Scientist: The target is coenzyme PQQ synthesis protein D (PqqD) from Microbacteriaceae: MRVADGVGIEVDGDVVYAAPLPDGPIMVLQGVAALIWTVSAGLERGDVAGVVAERTGADVASIRADIDAFLREMLERGLLVED

The starting binder is a nanobody: EVQLVESGGGLVQAGGSLRLSCAASGSVSDILVAGWYRQAPGKQRVVVASILGEALTDYSNSVKGRFTISRDNAKNTVYLQMNSLKPEDTAVYYCWLQTASGGDYWGQGTQVTVSS

A model of the two together, with the target as the first chain:
């Protein structure tokens, strides 16, 4: 997973700001959304849930569907792409 | 226009419990993530708990095991159950939510005071 071409990223503390340049709407990612975004960089899509589960103490089977839905939304909005 | 209204704050003894509620008014149909921040006097606002979807939660280390975030999508409401409260939990608690369309919304805050 990587940030799509033409998407601007700014990080301020624990907050991630992502926007399609030049005039796309800014998405503000906070909390667990920012965690998933940060973890996804450099991972294959299928590996993201395992890393998030380890960091949050969650059972991976219980959270995989929510992570897959979040990553699908990021792909559909053109913010992330698969390698 | 989305407005968030927190309730459930107040004064409680150490070891006690409170349940915060955050009701979203207006048309909110694409909630991506919701959560609670808190700000103690003279400190920065920090994340306490967040929830994405129905099961994916994350907590700060200082509240893990004591606080539980949940949401009721039918009521557009987010809850924070706070158990085993400590004086260091004293803060203004802010509800926030983020939409897939890029919206970022905050409540005005509710005071929680934990006495020793």
């Amino acid at each position: 997973m990587r940030v799509a071409d033409g998407v601007g990223i700014e990080v301020d503390g624990d907050v991630v700001y992502a926007a399609p340049l030049p005039d796309g709407p800014i998405m503000v990612l906070q909390g667990v959304a920012a965690l998933i975004w940060t973890v996804s960089a450099g991972l294959e899509r299928g590996d993201v849930a395992g890393v998030v589960a380890e960091r949050t103490g969650a059972d991976v089977a219980s959270i995989r569907a929510d992570i897959d839905a979040f990553l699908r939304e990021m792909l559909e909005r053109g913010l992330l792409v698969e390698d | 226009e989305v407005q968030l209204v927190e309730s459930g704050g107040g004064l409680v003894q150490a070891g006690g419990s409170l349940r915060l509620s955050c009701a979203a008014s207006g048309s909110v149909s694409d909630i991506l993530v919701a959560g609670w921040y808190r700000q103690a006097p003279g400190k920065q606002r920090v994340v306490v708990a967040s929830i994405l979807g129905e099961a994916l939660t994350d907590y700060s280390n200082s509240v893990k095991g004591r606080f539980t975030i949940s949401r009721d999508n039918a009521k557009n409401t987010v809850y924070l159950q706070m158990n085993s409260l400590k004086p260091e939990d004293t803060a203004v608690y802010y509800c926030w939510l983020q939409t897939a369309s890029g919206g970022d919304y905050w409540g005005q805050g509710t005071q929680v005071t934990v006495s020793s």

How does it sit?

Colleague: These structures and outcomes all come from a predictive model, with nothing measured in an assay. Numbering runs sequentially along each chain, without an antibody scheme. The binder's CDR2 lies against the target's helices, with Leu56 in a hydrophobic patch. CDR1 touches target Ala33 and Phe70, while CDR3 reaches target residues 28 to 31, Glu73 and Arg77. This is our first template, the design to beat.

Scientist: Take alanine 55 to leucine, leucine 56 to tryptophan and aspartate 58 to serine, in CDR2. Ala55's backbone hydrogen-bonds to target Asp66, Leu56 contacts target Val32, Ile36, Val52, Ile63 and Ile67, and Asp58 touches that same Val32. Before I order this variant, does it hurt binding?

Colleague: Yes, predicted binding suffers, and no reliable pose emerges. Tryptophan may be too bulky for the patch, but any of the swaps could be responsible.

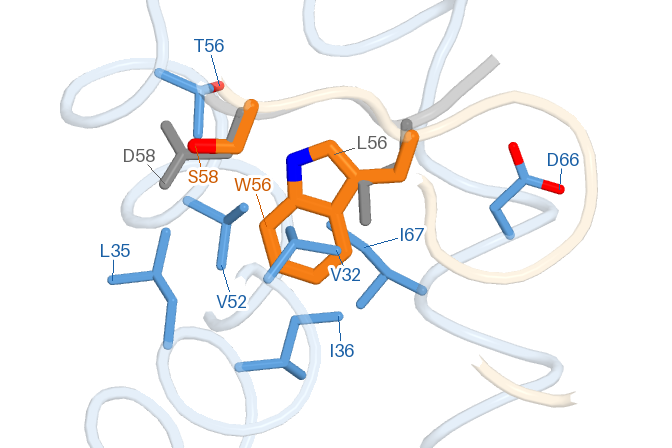
Leucine 56 to tryptophan and aspartate 58 to serine, overlaid on the earlier pose near target Val32, Ile36 and Ile67, with old side chains gray, new ones orange and target residues blue. Throughout, dashed lines are the polar contacts of just the one model drawn; the text counts only contacts that most of the models share.

Scientist: In CDR1, Val33 rests on target Ala33. Which way does binding move with valine 33 to phenylalanine?

Colleague: Downward, in the prediction, and the binder's placement becomes uncertain. The ring may be hard to accommodate with this template's surrounding residues.

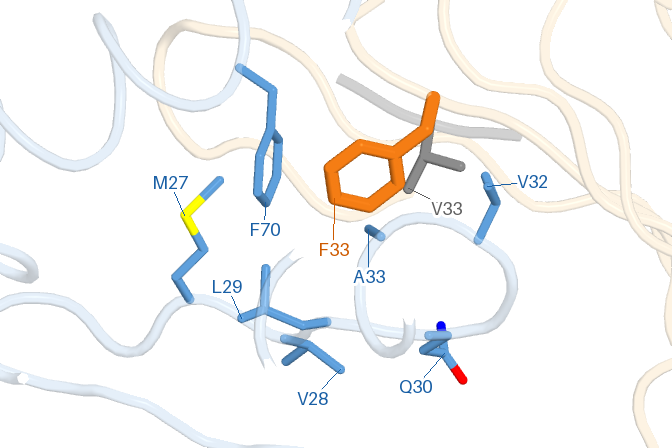
Valine 33 to phenylalanine, with target Leu29, Ala33 and Phe70.

Scientist: Ser50, in CDR2, touches target Gly31 and hydrogen-bonds to the backbone of target Val32. Is serine 50 to threonine likely to reinforce the interaction?

Colleague: No, it is likely left as is. Threonine keeps a hydroxyl and both contacts, though binder Trp96 and Gln98 lose some packing around target Gln30. Serine stays.

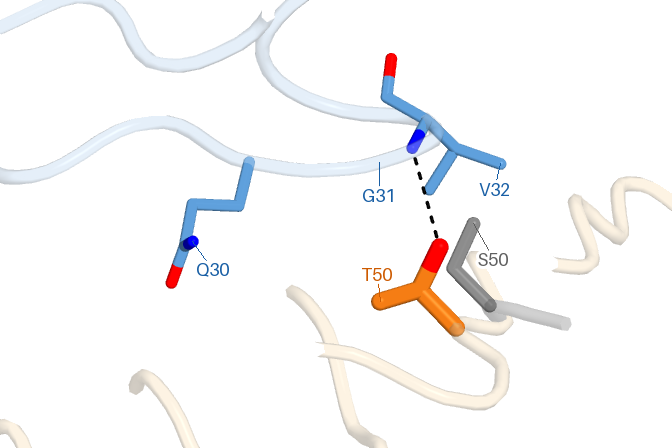
Serine 50 to threonine, with target Gly31 and Val32.

Scientist: Back to Leu56 in its hydrophobic patch. Is binding preserved, improved or reduced after leucine 56 to lysine?

Colleague: Sharply reduced, by prediction, with no dependable pose. Burying a charge among the target's valines and isoleucines probably costs too much.

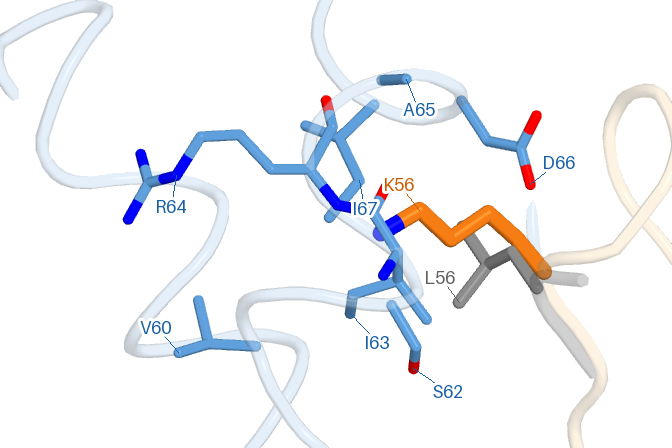
Leucine 56 to lysine, overlaid on the earlier pose near target Ile63, Asp66 and Ile67.

Scientist: Gln98, in CDR3, lies on target Leu29 and Gln30 and hydrogen-bonds to the backbone of target Val28 and Gln30. Does glutamine 98 to glutamate strengthen the hold?

Colleague: Yes, it strengthens predicted binding and enters the template. Glu98 packs against target Val28 and Leu29 and hydrogen-bonds to target Gln30, which loses its bond to binder Tyr37. Glutamate keeps glutamine's reach and may be a better acceptor here.

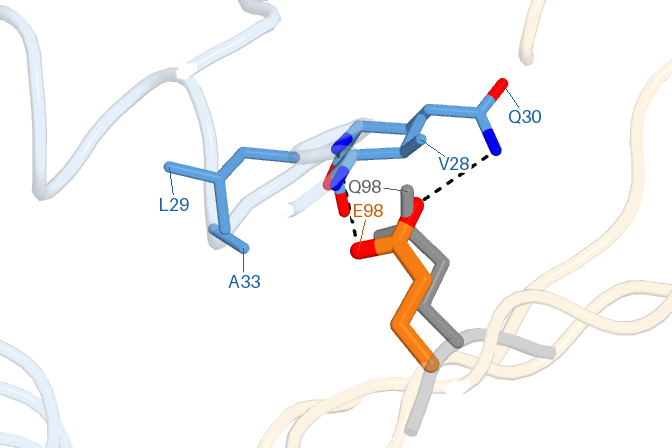
Glutamine 98 to glutamate, with target Val28, Leu29 and Gln30.

Scientist: Leu56 still fills its patch and also touches target Thr56. Before I order leucine 56 to methionine, does it hurt?

Colleague: No, it is predicted to help, and the template takes it. Methionine keeps most of the patch, gives up target Ile36, and adds packing and a backbone hydrogen bond with target Asp66. A flexible, unbranched hydrophobic chain may settle between the helices more easily.

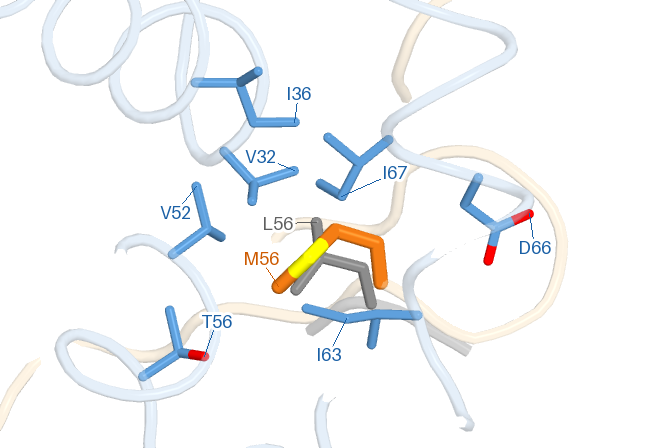
Leucine 56 to methionine, with target Val32, Ile63, Asp66 and Ile67.

Scientist: Asp58 touches target Val32; in CDR3, Ser101 grazes target Arg77 and Asp104 rests on target Val28. Which direction does binding take with aspartate 58 to threonine, serine 101 to arginine and aspartate 104 to glutamine?

Colleague: Steeply downward, in the model. Those contacts all persist, so they don't explain it. Losing two negative charges and adding a positive one near target Arg77 might matter.

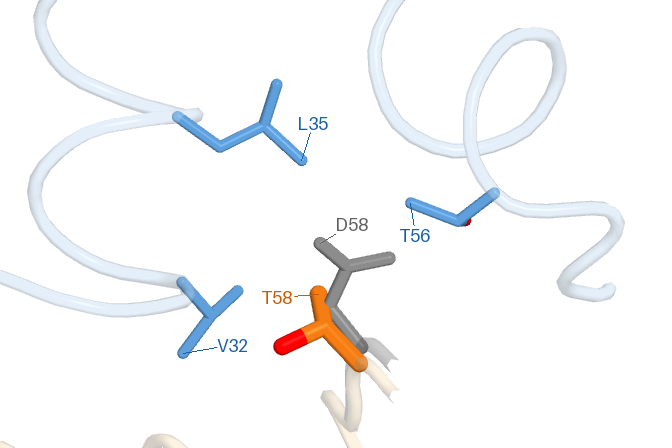
Aspartate 58 to threonine, with target Val32, Leu35 and Thr56.

Scientist: Ala100, in CDR3, touches target Glu73, and its backbone bonds to target Arg77. Would alanine 100 to serine reinforce the interaction?

Colleague: No, predicted binding is about level, and alanine stays. Both contacts survive, probably because serine is also small and the hydrogen bond needs only backbone.

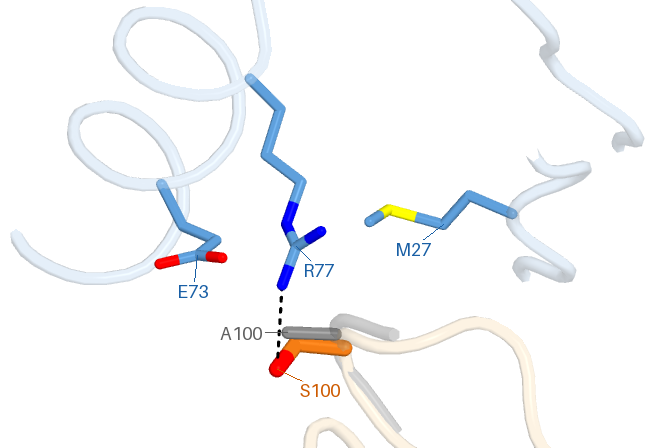
Alanine 100 to serine, with target Glu73 and Arg77.

Scientist: Ser50 sits against target Gly31 and Val32, still bonded to the latter's backbone. Does serine 50 to valine preserve, improve or reduce binding?

Colleague: It greatly reduces predicted binding, leaving no trustworthy pose. Threonine has nearly valine's shape and is tolerated, so the missing hydroxyl is the likely cause.

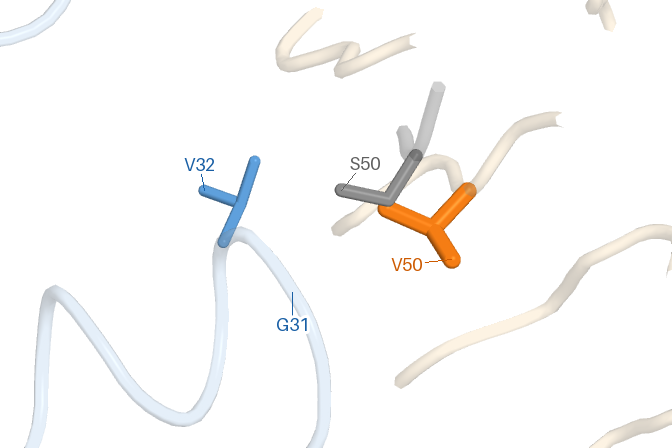
Serine 50 to valine, with target Gly31 and Val32.

Scientist: Glu98 lies along target Val28 to Gln30, bonding to Gln30's side chain and backbone. Does glutamate 98 to methionine strengthen the hold?

Colleague: No, modelled binding gets much weaker. The pose shifts, Met98 meets target Met27, Phe70 and Met74, and binder Val33, Ser50 and Leu52 lose packing on target Gly31 or Ala33. The polar bonds probably help keep the binder in register.

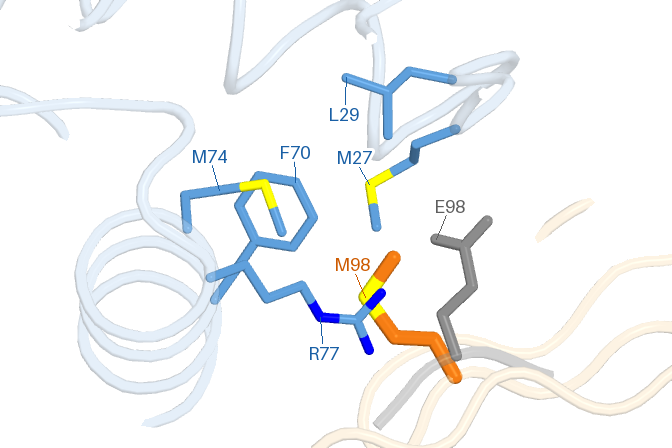
Glutamate 98 to methionine, with the old binder overlaid on the new pose near target Met27, Phe70 and Met74.

Scientist: Ser101 only brushes target Arg77. Before I order serine 101 to glutamine, does it hurt?

Colleague: No, it is essentially neutral in the prediction, and serine stays. Glutamine hardly reaches that arginine either, suggesting a position on the fringe.

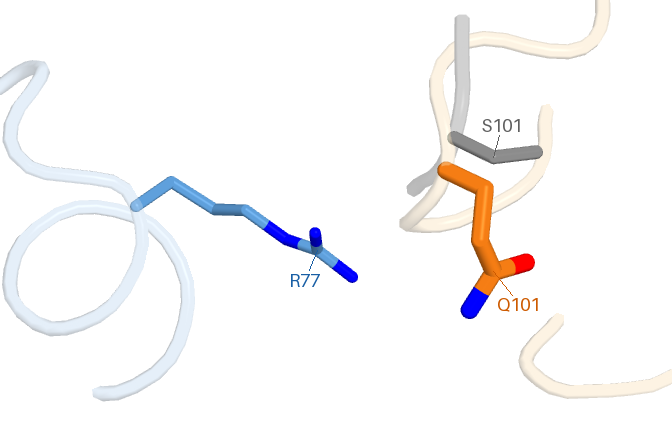
Serine 101 to glutamine, with target Arg77.

Scientist: Gly102, in CDR3, skims target Ile26 and Met27. Which way does glycine 102 to isoleucine send binding?

Colleague: Far downward, as computed. Ile102 gains target Pro25, but binder Leu52 loses target Ala33, Trp96 loses target Gly31, and Met56 loses its bond to target Asp66. In this template, the added bulk seems to unsettle the rest of the interface.

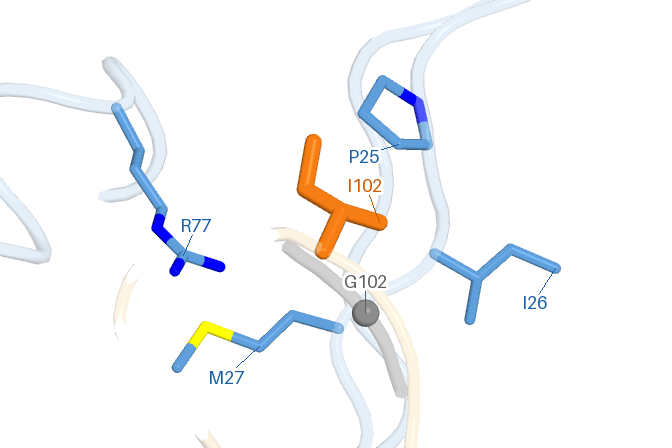
Glycine 102 to isoleucine, with target Pro25, Ile26 and Met27.

Scientist: In CDR2, Glu54's backbone bonds to target Asp66 and Met56 fills the patch, while Ser101 grazes target Arg77. Would glutamate 54 to lysine, methionine 56 to asparagine and serine 101 to glutamate reinforce the interaction?

Colleague: No, they likely undermine it. The backbone bonds remain and Glu101 stays peripheral, but Asn56 packs only against target Ile63. A largely vacated patch is a plausible cause, though no swap is isolated.

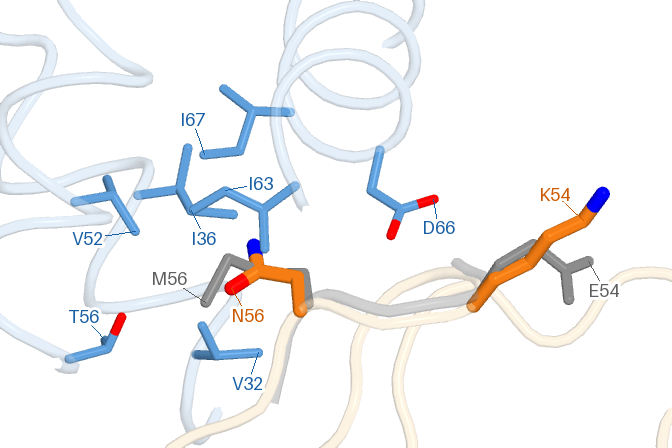
Methionine 56 to asparagine and glutamate 54 to lysine, with target Ile63, Asp66 and Ile67.

Scientist: Ser50 bonds to target Val32, Thr57 in CDR2 barely meets target Thr56, and Glu98 bonds to target Gln30. Is binding preserved, improved or reduced by serine 50 to glycine, threonine 57 to serine and glutamate 98 to aspartate?

Colleague: The prediction is heavily reduced, with no settled pose. Removing the hydroxyl and shortening the acid could disrupt two polar anchors at once, but their shares are unknown.

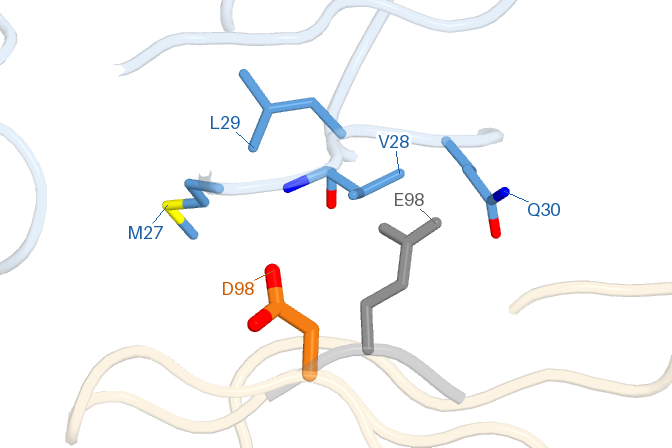
Glutamate 98 to aspartate, with target Val28, Leu29 and Gln30.

Scientist: Asp30, in CDR1, has no lasting target contact, Val33 touches target Ala33, and Ala55's backbone bonds to target Asp66. Do aspartate 30 to arginine, valine 33 to phenylalanine and alanine 55 to arginine strengthen the hold?

Colleague: Yes, predicted binding strengthens, and all three join the template. Arg30 forms a salt bridge with target Glu73, Phe33 spreads across target Val28, Leu29, Ala33 and Phe70, and Arg55 keeps the backbone bond. Binder Glu98 and Ala100 lose some packing. Phenylalanine fares poorly alone in the starting design, so its value may depend on the arginines or the intervening swaps.

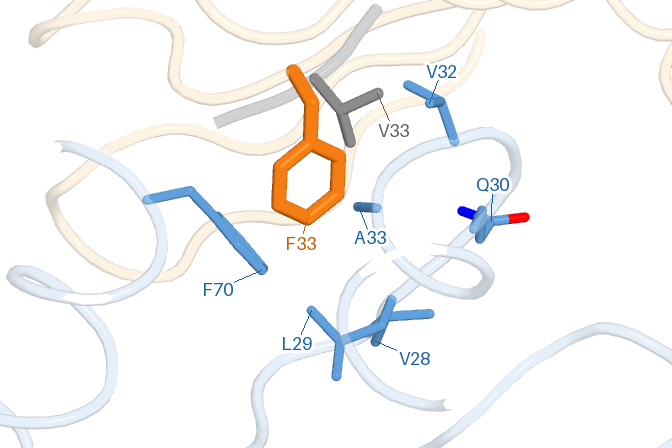
Valine 33 to phenylalanine, with target Val28, Leu29, Ala33 and Phe70.

Scientist: Phe33 and Met56 now both make broad hydrophobic contact, while Glu98 only skims target Ile26 to Val28. Before I order phenylalanine 33 to valine, methionine 56 to leucine and glutamate 98 to leucine, do they hurt?

Colleague: Yes, predicted binding suffers badly. Val33 keeps only target Ala33 and Phe70, Leu56 lacks target Ile67 and the Asp66 bond, and Leu98 meets target Phe70. Binder Asp104 also loses a bond to target Gln30. Several losses probably add up.

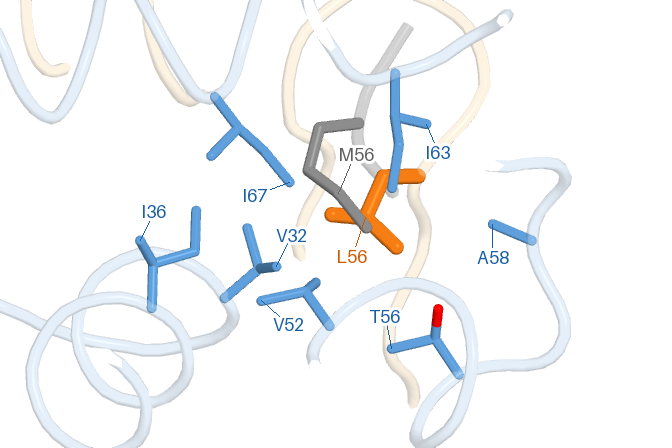
Methionine 56 to leucine, with target Val32, Val52, Ile63 and Ile67.

Scientist: Phe33 and Met56 keep those contacts in the template, and Ala100's backbone bonds to target Arg77. Where does binding go with phenylalanine 33 to valine, methionine 56 to valine and alanine 100 to serine?

Colleague: Downward, the model says. Val33 touches only target Ala33, and Val56 falls short of target Val32, Val52 and Thr56. Ser100 keeps the bond and was neutral alone earlier, so I suspect the smaller hydrophobic side chains.

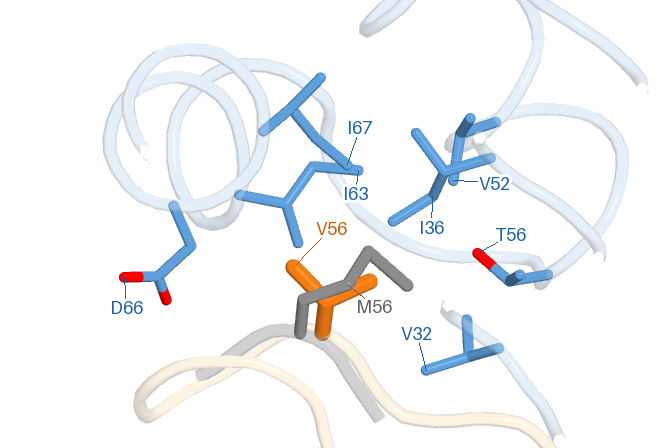
Methionine 56 to valine, with target Val32, Val52, Ile63 and Ile67.

Scientist: Leu32, in CDR1, rests on target Glu73, Gly102 has no steady contact, and Asp104 touches target Val28 and bonds to target Gln30. Are leucine 32 to methionine, glycine 102 to isoleucine and aspartate 104 to asparagine likely to reinforce the interaction?

Colleague: Yes, likely reinforced, and all three are kept. Met32 adds target Met27, Ile102 lies along target Pro25, Ile26, Met27 and Arg77, and Asn104 keeps Val28 without the Gln30 bond. Binder Glu98 gains a bond to target Val28's backbone, although binder Arg30 now sits near the like-charged target Arg77. Broader packing may explain the gain. Isoleucine alone was costly in an earlier template, so it apparently needs suitable neighbors.

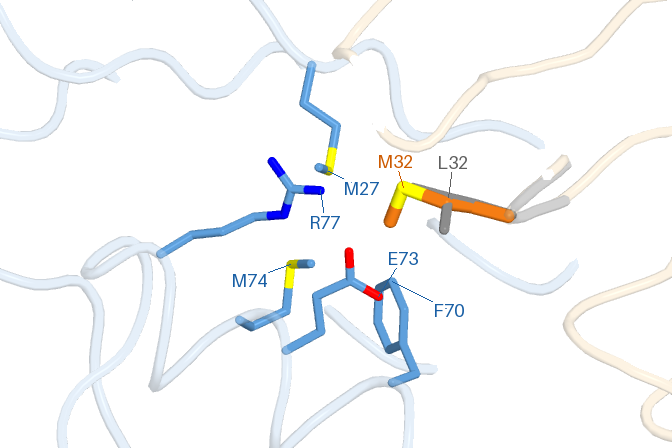
Leucine 32 to methionine, with target Met27, Phe70 and Glu73.

Scientist: Which design comes out best overall?

Colleague: That last variant, with a confidently modelled interface and predicted binding far better than the start: EVQLVESGGGLVQAGGSLRLSCAASGSVSRIMFAGWYRQAPGKQRVVVASILGERMTDYSNSVKGRFTISRDNAKNTVYLQMNSLKPEDTAVYYCWLETASIGNYWGQGTQVTVSS

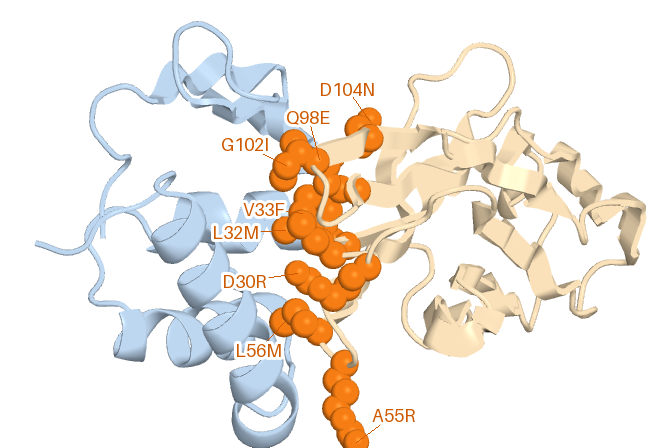
The final complex, with the target pale blue, the binder pale orange and side chains that differ from the start as orange spheres.

Scientist: So what does this target want from a binder?

Colleague: The predictions favor a flexible hydrophobic side chain at binder position 56, methionine being the best tried, against target Val32, Val52, Ile63 and Ile67. They favor a small hydroxyl residue at 50 for the backbone of target Val32, and glutamate at 98 beside target residues 27 to 30. Binder Leu52 and Trp96 supply further packing, and the CDR2 backbone bonds to target Asp66.

They also favor binder Arg30 facing target Glu73, with Met32, Phe33 and Ile102 covering the surface around target Met27. These arrive in groups, and the phenylalanine and isoleucine each lower predicted binding when added alone to earlier templates. Binder positions 100 and 101 tolerate the modest polar swaps tried singly. Avoid lysine at 56, and probably short side chains there, along with losing the hydroxyl at 50 or making 98 hydrophobic.